# Fitting an antibody Fv to a strand-and-loop surface of a bacterial protein

The binder studied here covers a patch of β-strands and an adjoining loop on a cytoplasmic protein from Betaproteobacteria. The strands mix hydrophobic and polar side chains, while the loop carries charges of both signs.

Target sequence: MNTYRLIIHNRDRLLGHFESSTPSSREAIKEIADCLKRNGYQLELLVAYDERRLVESTSDGVRLLSSEPLFKPAPLDM

Starting antibody Fv: VH: QVQLVQSGAEVKKPGASVKVSCKASGYTFTGYTSHWVRQAPGQGLEWIGKIHPEYLLKHFNQKFEDRATLTVDRSTSTVYMELSSLRSEDTAVYYCAKTDHDYNVYWGQGTTVTVSS VL: DIQMTQSPSSLSASVGDRVTITCRTSGNDDDDLAWYQQKPGKAPKLLIYNADSLADAVPSRFSGSGSGTDYTLTISSLQPEDFATYYCQHRSLNSHTFGGGTKVEIK

Co-folded model of the target and the binder:
Amino acid sequence: MNTYRLIIHNRDRLLGHFESSTPSSREAIKEIADCLKRNGYQLELLVAYDERRLVESTSDGVRLLSSEPLFKPAPLDM
Amino acid sequence: QVQLVQSGAEVKKPGASVKVSCKASGYTFTGYTSHWVRQAPGQGLEWIGKIHPEYLLKHFNQKFEDRATLTVDRSTSTVYMELSSLRSEDTAVYYCAKTDHDYNVYWGQGTTVTVSS
Amino acid sequence: DIQMTQSPSSLSASVGDRVTITCRTSGNDDDDLAWYQQKPGKAPKLLIYNADSLADAVPSRFSGSGSGTDYTLTISSLQPEDFATYYCQHRSLNSHTFGGGTKVEIK
């Protein structure tokens, strides 16, 4: 349902992210974040509650062309 | 080769806004943070803020946070900096910059913004 | 926001001199401390990152040192092309403050 991205930095250098979109994602994000914080990484959290969908109307009905999560910043201590 | 090409010089009146563009080429635009830095005549360097084109993460120097807006257009690999409520002390050369994975910094050619009555 | 105090604001030196420029942070953390060289009408050039790491293609006469709140840029033997203005910069996730600059002039 919700998609979580934990953005991982080493000081100013962005390394990448850990992504989770399961019912236990909040616990997974917290577990990974706690580990990375202990090792000196800086973290930011993005959460997608909604998606942007592009659809096409055809004679056979509506067809999904693409779906893109809409990420927004969220507090890490959630 | 990495290139950052900025929009041309601007002359503005106090209270107006200015929007400076920075078109990137020679690298994967969405993979690297873009920065904005300015320098008033005869003065030092001043960091304005940064934006990551993929994650849309933004950070600002607190001095500019209420007047500066950073946006991207991924389809044209372009970063924009807009500064509102201009004052004469905003007269400066505005630079965009990009860091790479080796900590090197690549700079645009600079855009002169003049604010005068 | 982090404040950066750079000194001296200017200095005069001769070719071959050893030049030392200092930078102090208002914080008490070991973040990325960078040094830049800027010549008139040009964009800045990175010299040092992470306090003591030499940037690509920068001559070995440039060196950085320090940690915590006190940092130093040293030019071991000043060359004609080194007459410029130098800036320190604190670099972290949400802070990128520059020092006030040091103009190095020919004596």

All structures and outcomes are computed, and none has been tested by experiment. Binder residues carry the prefix H: (heavy chain) or L: (light chain), target residues have none, and numbering is sequential along each chain. Each mutant is compared with the baseline, the best design up to that point.

## 1. H:T99L

H:T99, in CDR-H3, has no stable contact with the target. The H:T99L mutant is predicted to preserve affinity, and the baseline stands. Leucine only grazes D12, whose carboxylate offers little to a hydrocarbon side chain.

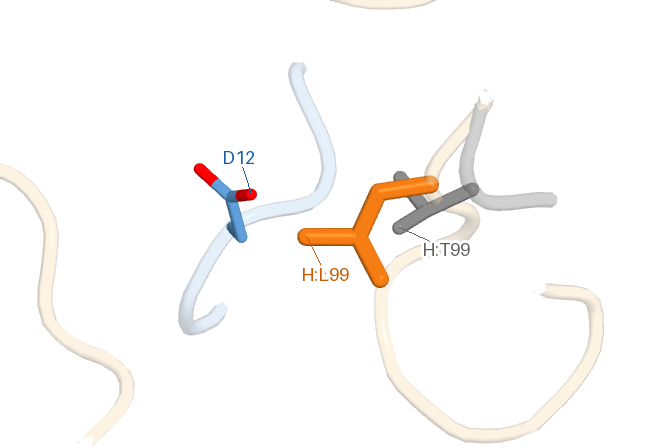
H:T99L near D12, with the old binder superposed on the new pose, the old side chain gray, the new one orange and target residues blue. Throughout, dashed lines are the polar contacts of just the one model drawn; the description keeps to bonds found in a majority of the models.

## 2. H:T33W

H:T33, in CDR-H1, also lacks a lasting contact. Once H:T33W is introduced, the Fv becomes a tighter binder in the model, and this mutant is the new baseline. Tryptophan rests against H9 and hydrogen-bonds to the D12 backbone, apparently bridging a gap that threonine cannot span.

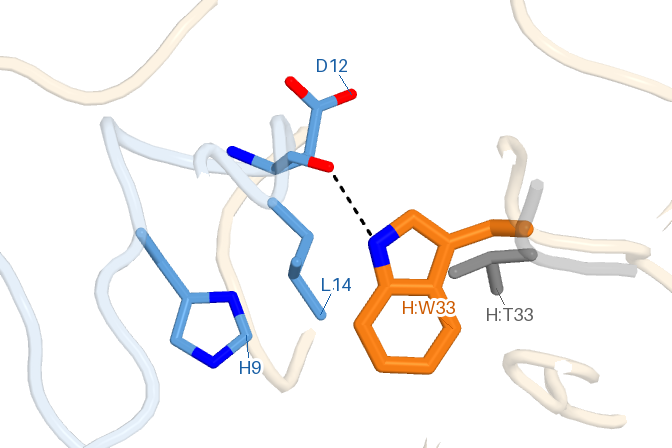
H:T33W with H9, D12 and L14.

## 3. L:L93S

L:L93, in CDR-L3, lies against H9 and E44. Given L:L93S, the Fv is expected to bind worse, so leucine stays. Serine retains H9 but loses E44, probably because it is too short to cover both.

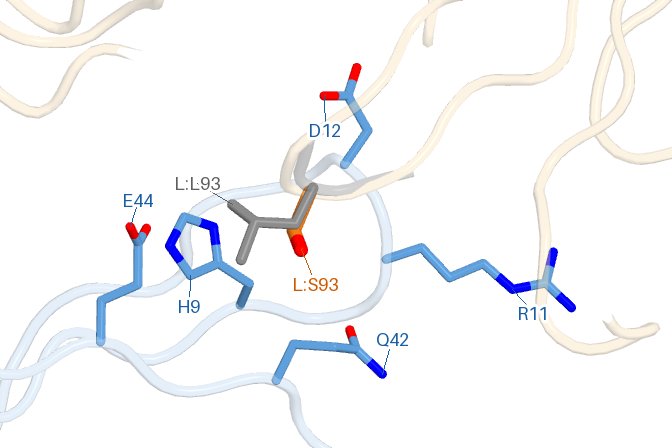
L:L93S with H9, R11, D12, Q42 and E44.

## 4. L:N50G and L:L93K

L:N50, in CDR-L2, hydrogen-bonds to R11, and L:L93 contacts H9 and E44. The pair is predicted to lower affinity and is dropped. Glycine makes no stable contact, the backbone hydrogen bond between L:D30 and R11 disappears, and lysine lies along Q42 and E44 without forming a salt bridge. A looser hold on R11 may contribute, though the mutations are not separated.

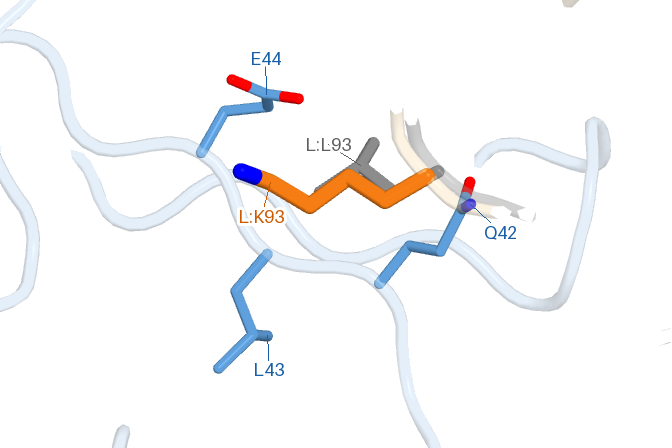
L:L93K with Q42, L43 and E44, the old binder superposed on the new pose.

## 5. H:W33Y and H:H52N

H:W33 touches H9 and bonds to the D12 backbone, while H:H52, in CDR-H2, leans on L14. With both replaced, modelled binding tightens, and the pair enters the baseline.

The pose shifts. H:Y33 contacts H9 and D12, pairs backbone to backbone with D12 and hydrogen-bonds to E44, while H:N52 hydrogen-bonds to H9. Nearby, H:G31 pairs with the L14 backbone, H:Y32 meets R13 and H:H35 bonds to D12. The light chain gives up the contacts of L:D30 with R11, L:L93 with H9 and L:H96 with D12. Closer seating of CDR-H1 plausibly explains the gain, which belongs to the two mutations jointly.

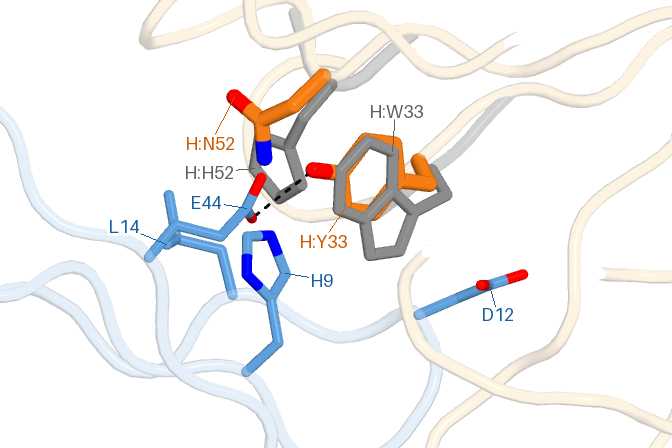
H:W33Y and H:H52N with H9, D12, L14 and E44, the old binder superposed on the new pose.

## 6. H:Y32R

H:Y32 lies against R13. If the Fv is given H:Y32R, it is expected to bind worse, and the baseline is unchanged. Arginine still contacts R13 but brings positive charges close together, a likely penalty that a neutral ring avoids.

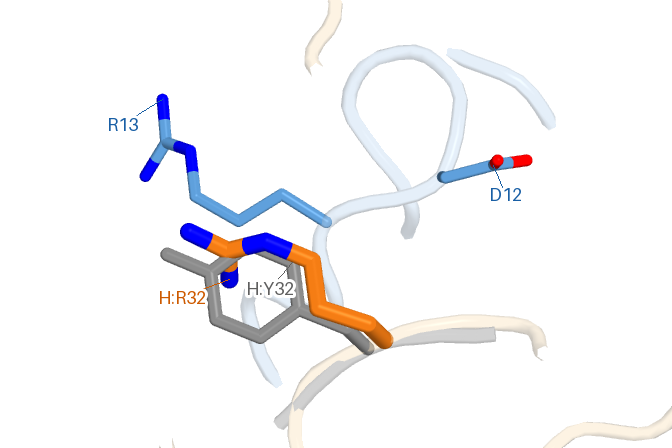
H:Y32R with D12 and R13.

## 7. H:L57W and L:L93H

H:L57, in CDR-H2, covers I7 and E44, while L:L93 now sits against Q42 and E44. This mutant is predicted to lower affinity sharply and is discarded.

Tryptophan leaves I7 and spreads over E44, L45, L46 and P73. Histidine keeps the leucine's partners and bonds to the L43 backbone, while R11 trades its hydrogen bond with L:N50 for one with H:Y103. The bulkier residues may fit poorly, but the contacts do not explain so large a loss.

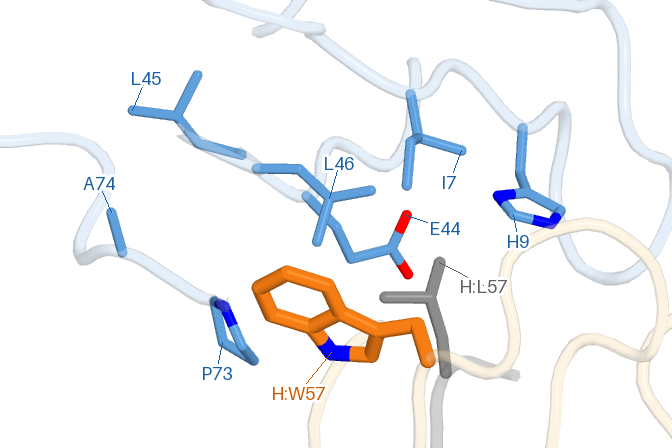
H:L57W with I7, H9, E44, L45, L46, P73 and A74.

## 8. H:Y33N and H:K50H

H:Y33 engages H9, D12 and E44, whereas H:K50, in CDR-H2, only brushes Q42. Once both mutations are introduced, predicted binding weakens, and neither is kept. Asparagine retains the backbone pairing and adds a hydrogen bond to D12, which histidine scarcely reaches. The loss of H9 and E44 from position H:33 suggests that asparagine is too short.

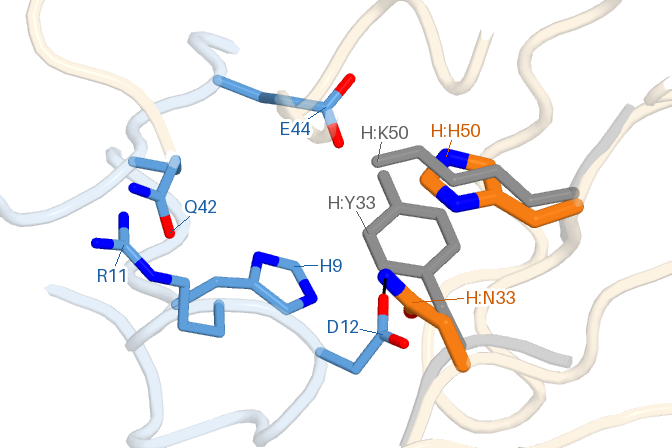
H:Y33N and H:K50H with H9, R11, D12, Q42 and E44.

## 9. H:Y33R and H:L57T

Here H:Y33, the link to H9, D12 and E44, changes together with H:L57, which covers I7 and E44. The Fv is expected to bind about as well as before, so the baseline holds.

Arginine keeps the backbone pairing, forms salt bridges with D12 and E44, and hydrogen-bonds to H9, Q42 and the R11 backbone. Threonine bonds to E44 but loses I7. The mutations may offset each other, or the cost of stripping water from charged groups may cancel the new bonds.

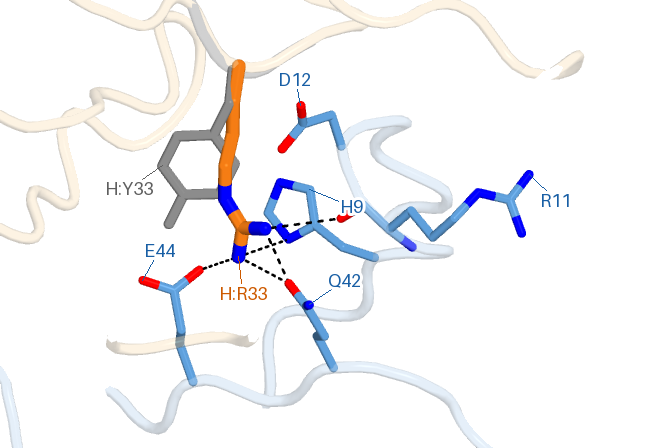
H:Y33R with H9, R11, D12, Q42 and E44.

## 10. H:Y33D and L:L93I

H:Y33 spans H9, D12 and E44, and L:L93 touches Q42 and E44. The double mutant is predicted to be strongly affinity-lowering and is set aside. Aspartate keeps the backbone pairing but loses H9 and E44 and places a negative charge beside D12. H:N52 also loses its bond to H9. Since isoleucine retains the leucine's contacts and adds H9, the short, repelled aspartate is the likelier cause.

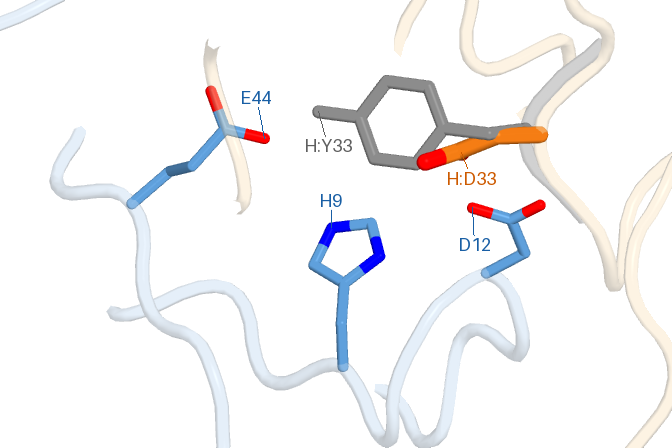
H:Y33D with H9, D12 and E44.

## 11. H:H35R and H:Y103D

H:H35, in CDR-H1, hydrogen-bonds to D12, and H:Y103, in CDR-H3, rests on R11. With both mutations in place, the Fv becomes a far weaker binder in the model, and the baseline remains.

H:R35 and H:K50 form salt bridges with D12, while H:D103 hardly reaches R11 or R13. However, H:G31 and H:Y33 lose their backbone pairing with the target, and H:Y32 leaves R13. The long arginine may push CDR-H1 out of place.

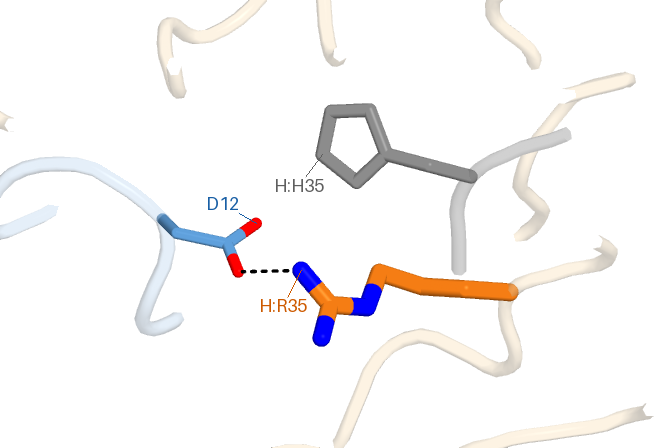
H:H35R with D12.

## 12. H:Y32W and H:Y103D

H:Y32 contacts R13, and H:Y103 contacts R11. Given this pair, the Fv is expected to bind better, and the mutant becomes the baseline. Tryptophan covers both D12 and R13, and aspartate now forms a salt bridge with R11. Either could supply the gain. Because H:Y103D is compatible with improvement here, H:H35R is the main suspect in the preceding mutant.

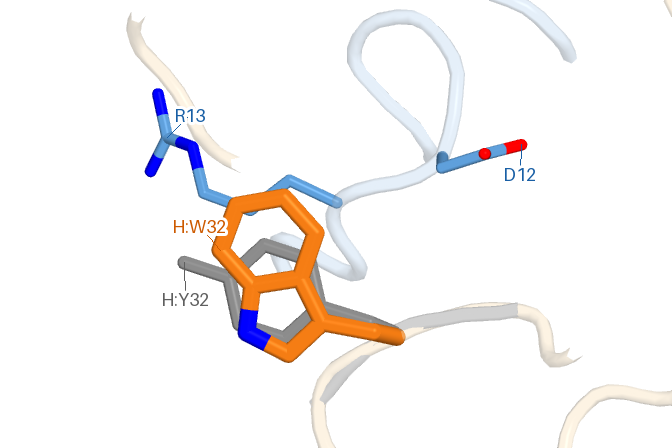
H:Y32W with D12 and R13.

## 13. H:G31T and H:Y33W

H:G31, in CDR-H1, pairs with the L14 backbone, and H:Y33 engages H9, D12 and E44. The mutant is predicted to preserve affinity and is not adopted. Both backbone pairings survive, and threonine adds contact with R13. Tryptophan hydrogen-bonds to H9 instead of E44, while H:Y55 loses L46. Gains and losses appear to balance.

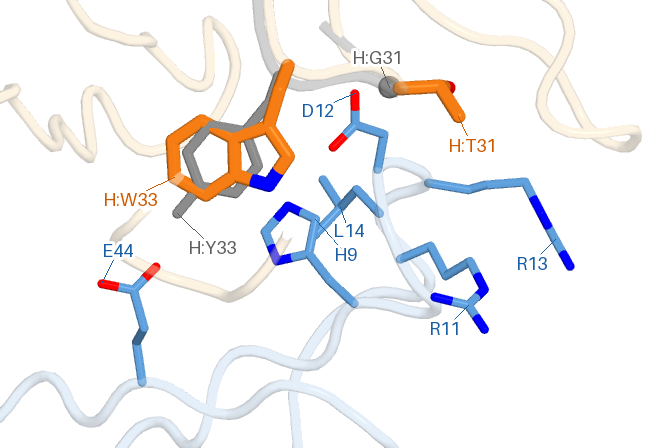
H:G31T and H:Y33W with H9, R11, D12, R13, L14 and E44.

## 14. H:T99L and L:S53N

In the current baseline H:T99 hydrogen-bonds to D12, while L:S53, in CDR-L2, has no stable contact. With both replaced, modelled binding is neither tighter nor weaker, and the baseline stays. Leucine only skims D12, and asparagine finds no partner. The threonine's bond seems dispensable, although L:R91 also ceases to sit near the like-charged R11, which might compensate.

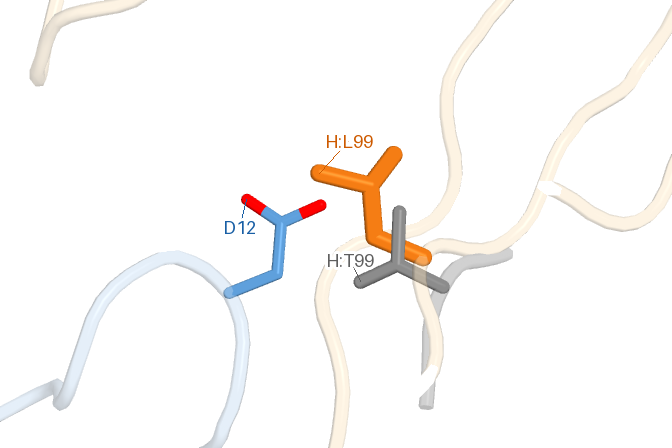
H:T99L with D12.

## 15. H:Y33W

H:Y33, whose contacts include the hydrogen bond to E44, now changes alone. Given H:Y33W, the Fv is expected to bind much as before, so tyrosine is retained. Tryptophan keeps H9 and D12 and again bonds to H9 in place of E44. Either ring evidently serves, implying that H:G31T adds little in mutant 13 and that H:H52N may matter in mutant 5.

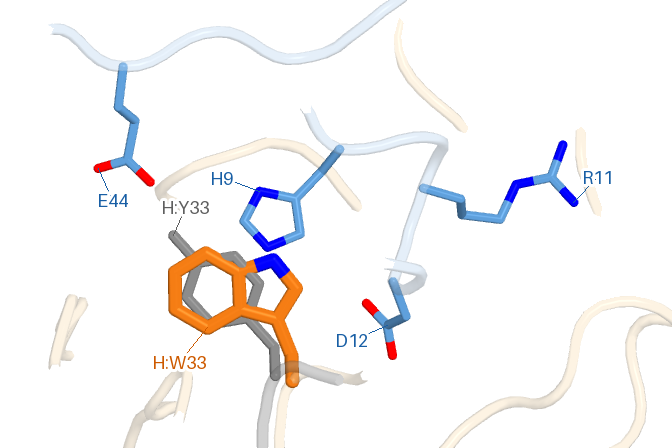
H:Y33W with H9, R11, D12 and E44.

## 16. H:H101D and L:N94S

H:H101, in CDR-H3, just reaches R13, and L:N94, in CDR-L3, makes no lasting contact. The pair is predicted to be affinity-preserving and is not carried forward. Aspartate gains a salt bridge with R13 and a backbone hydrogen bond with R11, while serine remains unengaged. These contacts do not explain the flat result, though competition from water may limit their value.

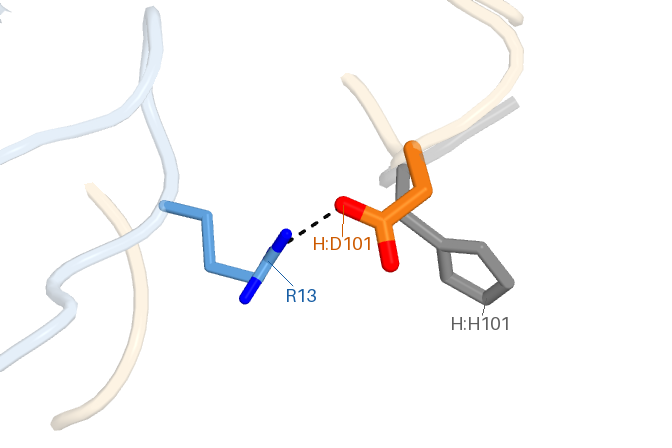
H:H101D with R13.

## 17. H:Y33P and H:K50N

H:Y33 pairs with the D12 backbone and reaches H9 and E44, while H:K50 lightly touches D12 and Q42. Once both are mutated, the Fv is computed to be a weaker binder, and the baseline stands. Proline merely rests on D12, and asparagine has no stable contact. Lacking both an amide hydrogen and a long side chain, proline probably cannot do the tyrosine's work.

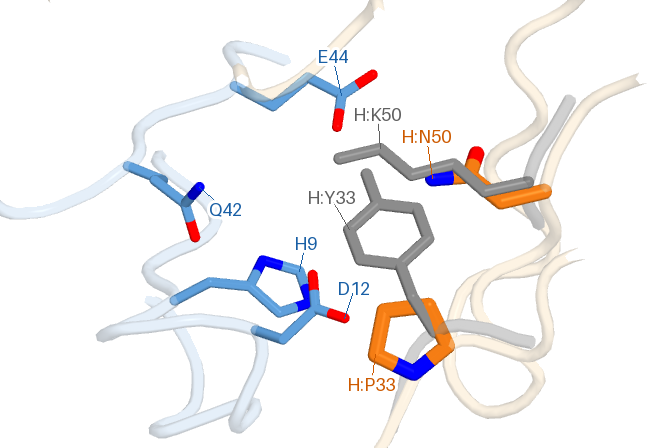
H:Y33P and H:K50N with H9, D12, Q42 and E44.

## 18. H:E54Y and H:Y55F

In CDR-H2, H:E54 touches L14, while H:Y55 covers I7, L14, H17 and L46 and hydrogen-bonds to H17. Given both mutations, the Fv is expected to bind worse, so neither is kept. H:Y54 maintains the L14 contact. Phenylalanine gains R5 but loses L46 and the bond to H17, suggesting that the hydroxyl helps position the ring, although H:E54Y may share responsibility.

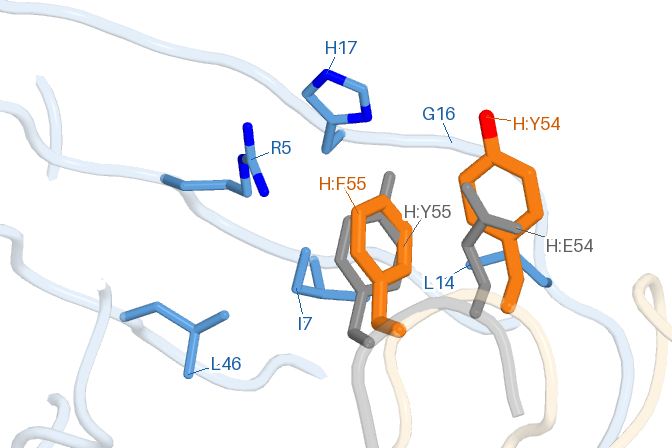
H:E54Y and H:Y55F with R5, I7, L14, G16, H17 and L46.

## The resulting design and the target's preferences

The best design is mutant 12, which differs from the start by H:Y32W, H:T33Y, H:H52N and H:Y103D. It is predicted to bind far better than the starting Fv, with moderate confidence in the modelled interface.

Final sequence: VH: QVQLVQSGAEVKKPGASVKVSCKASGYTFTGWYSHWVRQAPGQGLEWIGKINPEYLLKHFNQKFEDRATLTVDRSTSTVYMELSSLRSEDTAVYYCAKTDHDDNVYWGQGTTVTVSS VL: DIQMTQSPSSLSASVGDRVTITCRTSGNDDDDLAWYQQKPGKAPKLLIYNADSLADAVPSRFSGSGSGTDYTLTISSLQPEDFATYYCQHRSLNSHTFGGGTKVEIK

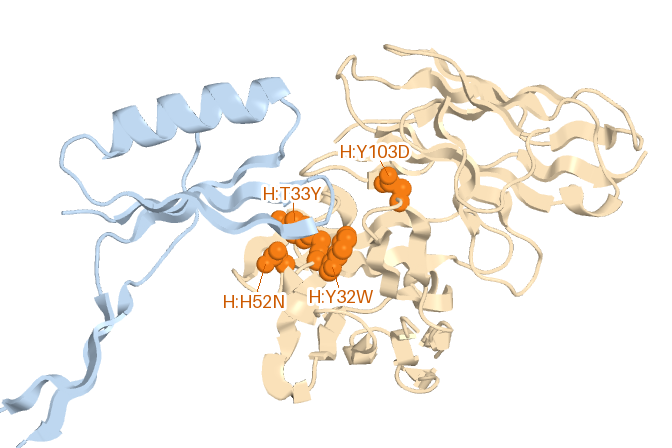
The final complex, with the target pale blue, the binder pale orange and side chains that differ from the start as orange spheres.

The predictions favor a CDR-H1 that pairs its backbone with D12 and L14 through H:33 and H:31. Position H:33 calls for a large side chain that reaches H9, with tyrosine and tryptophan performing alike and arginine tolerated alongside H:L57T. The R11–R13 loop suits an aromatic ring at H:32, histidine at H:35 and, in combination with H:W32, aspartate at H:103. On the strands, the favored arrangement places H:N52 against H9, H:Y55 across I7, L14, H17 and L46, H:L57 over I7, and L:L93 beside Q42 and E44.

The predictions disfavor positive charge at H:32 and serine at L:93. On the less direct evidence of double mutants, they also argue against short or acidic residues and proline at H:33, extra bulk at H:35 or H:57, and removal of the H:Y55 hydroxyl. Added salt bridges do not reliably improve predicted binding, and they appear unable to make up for lost backbone pairing.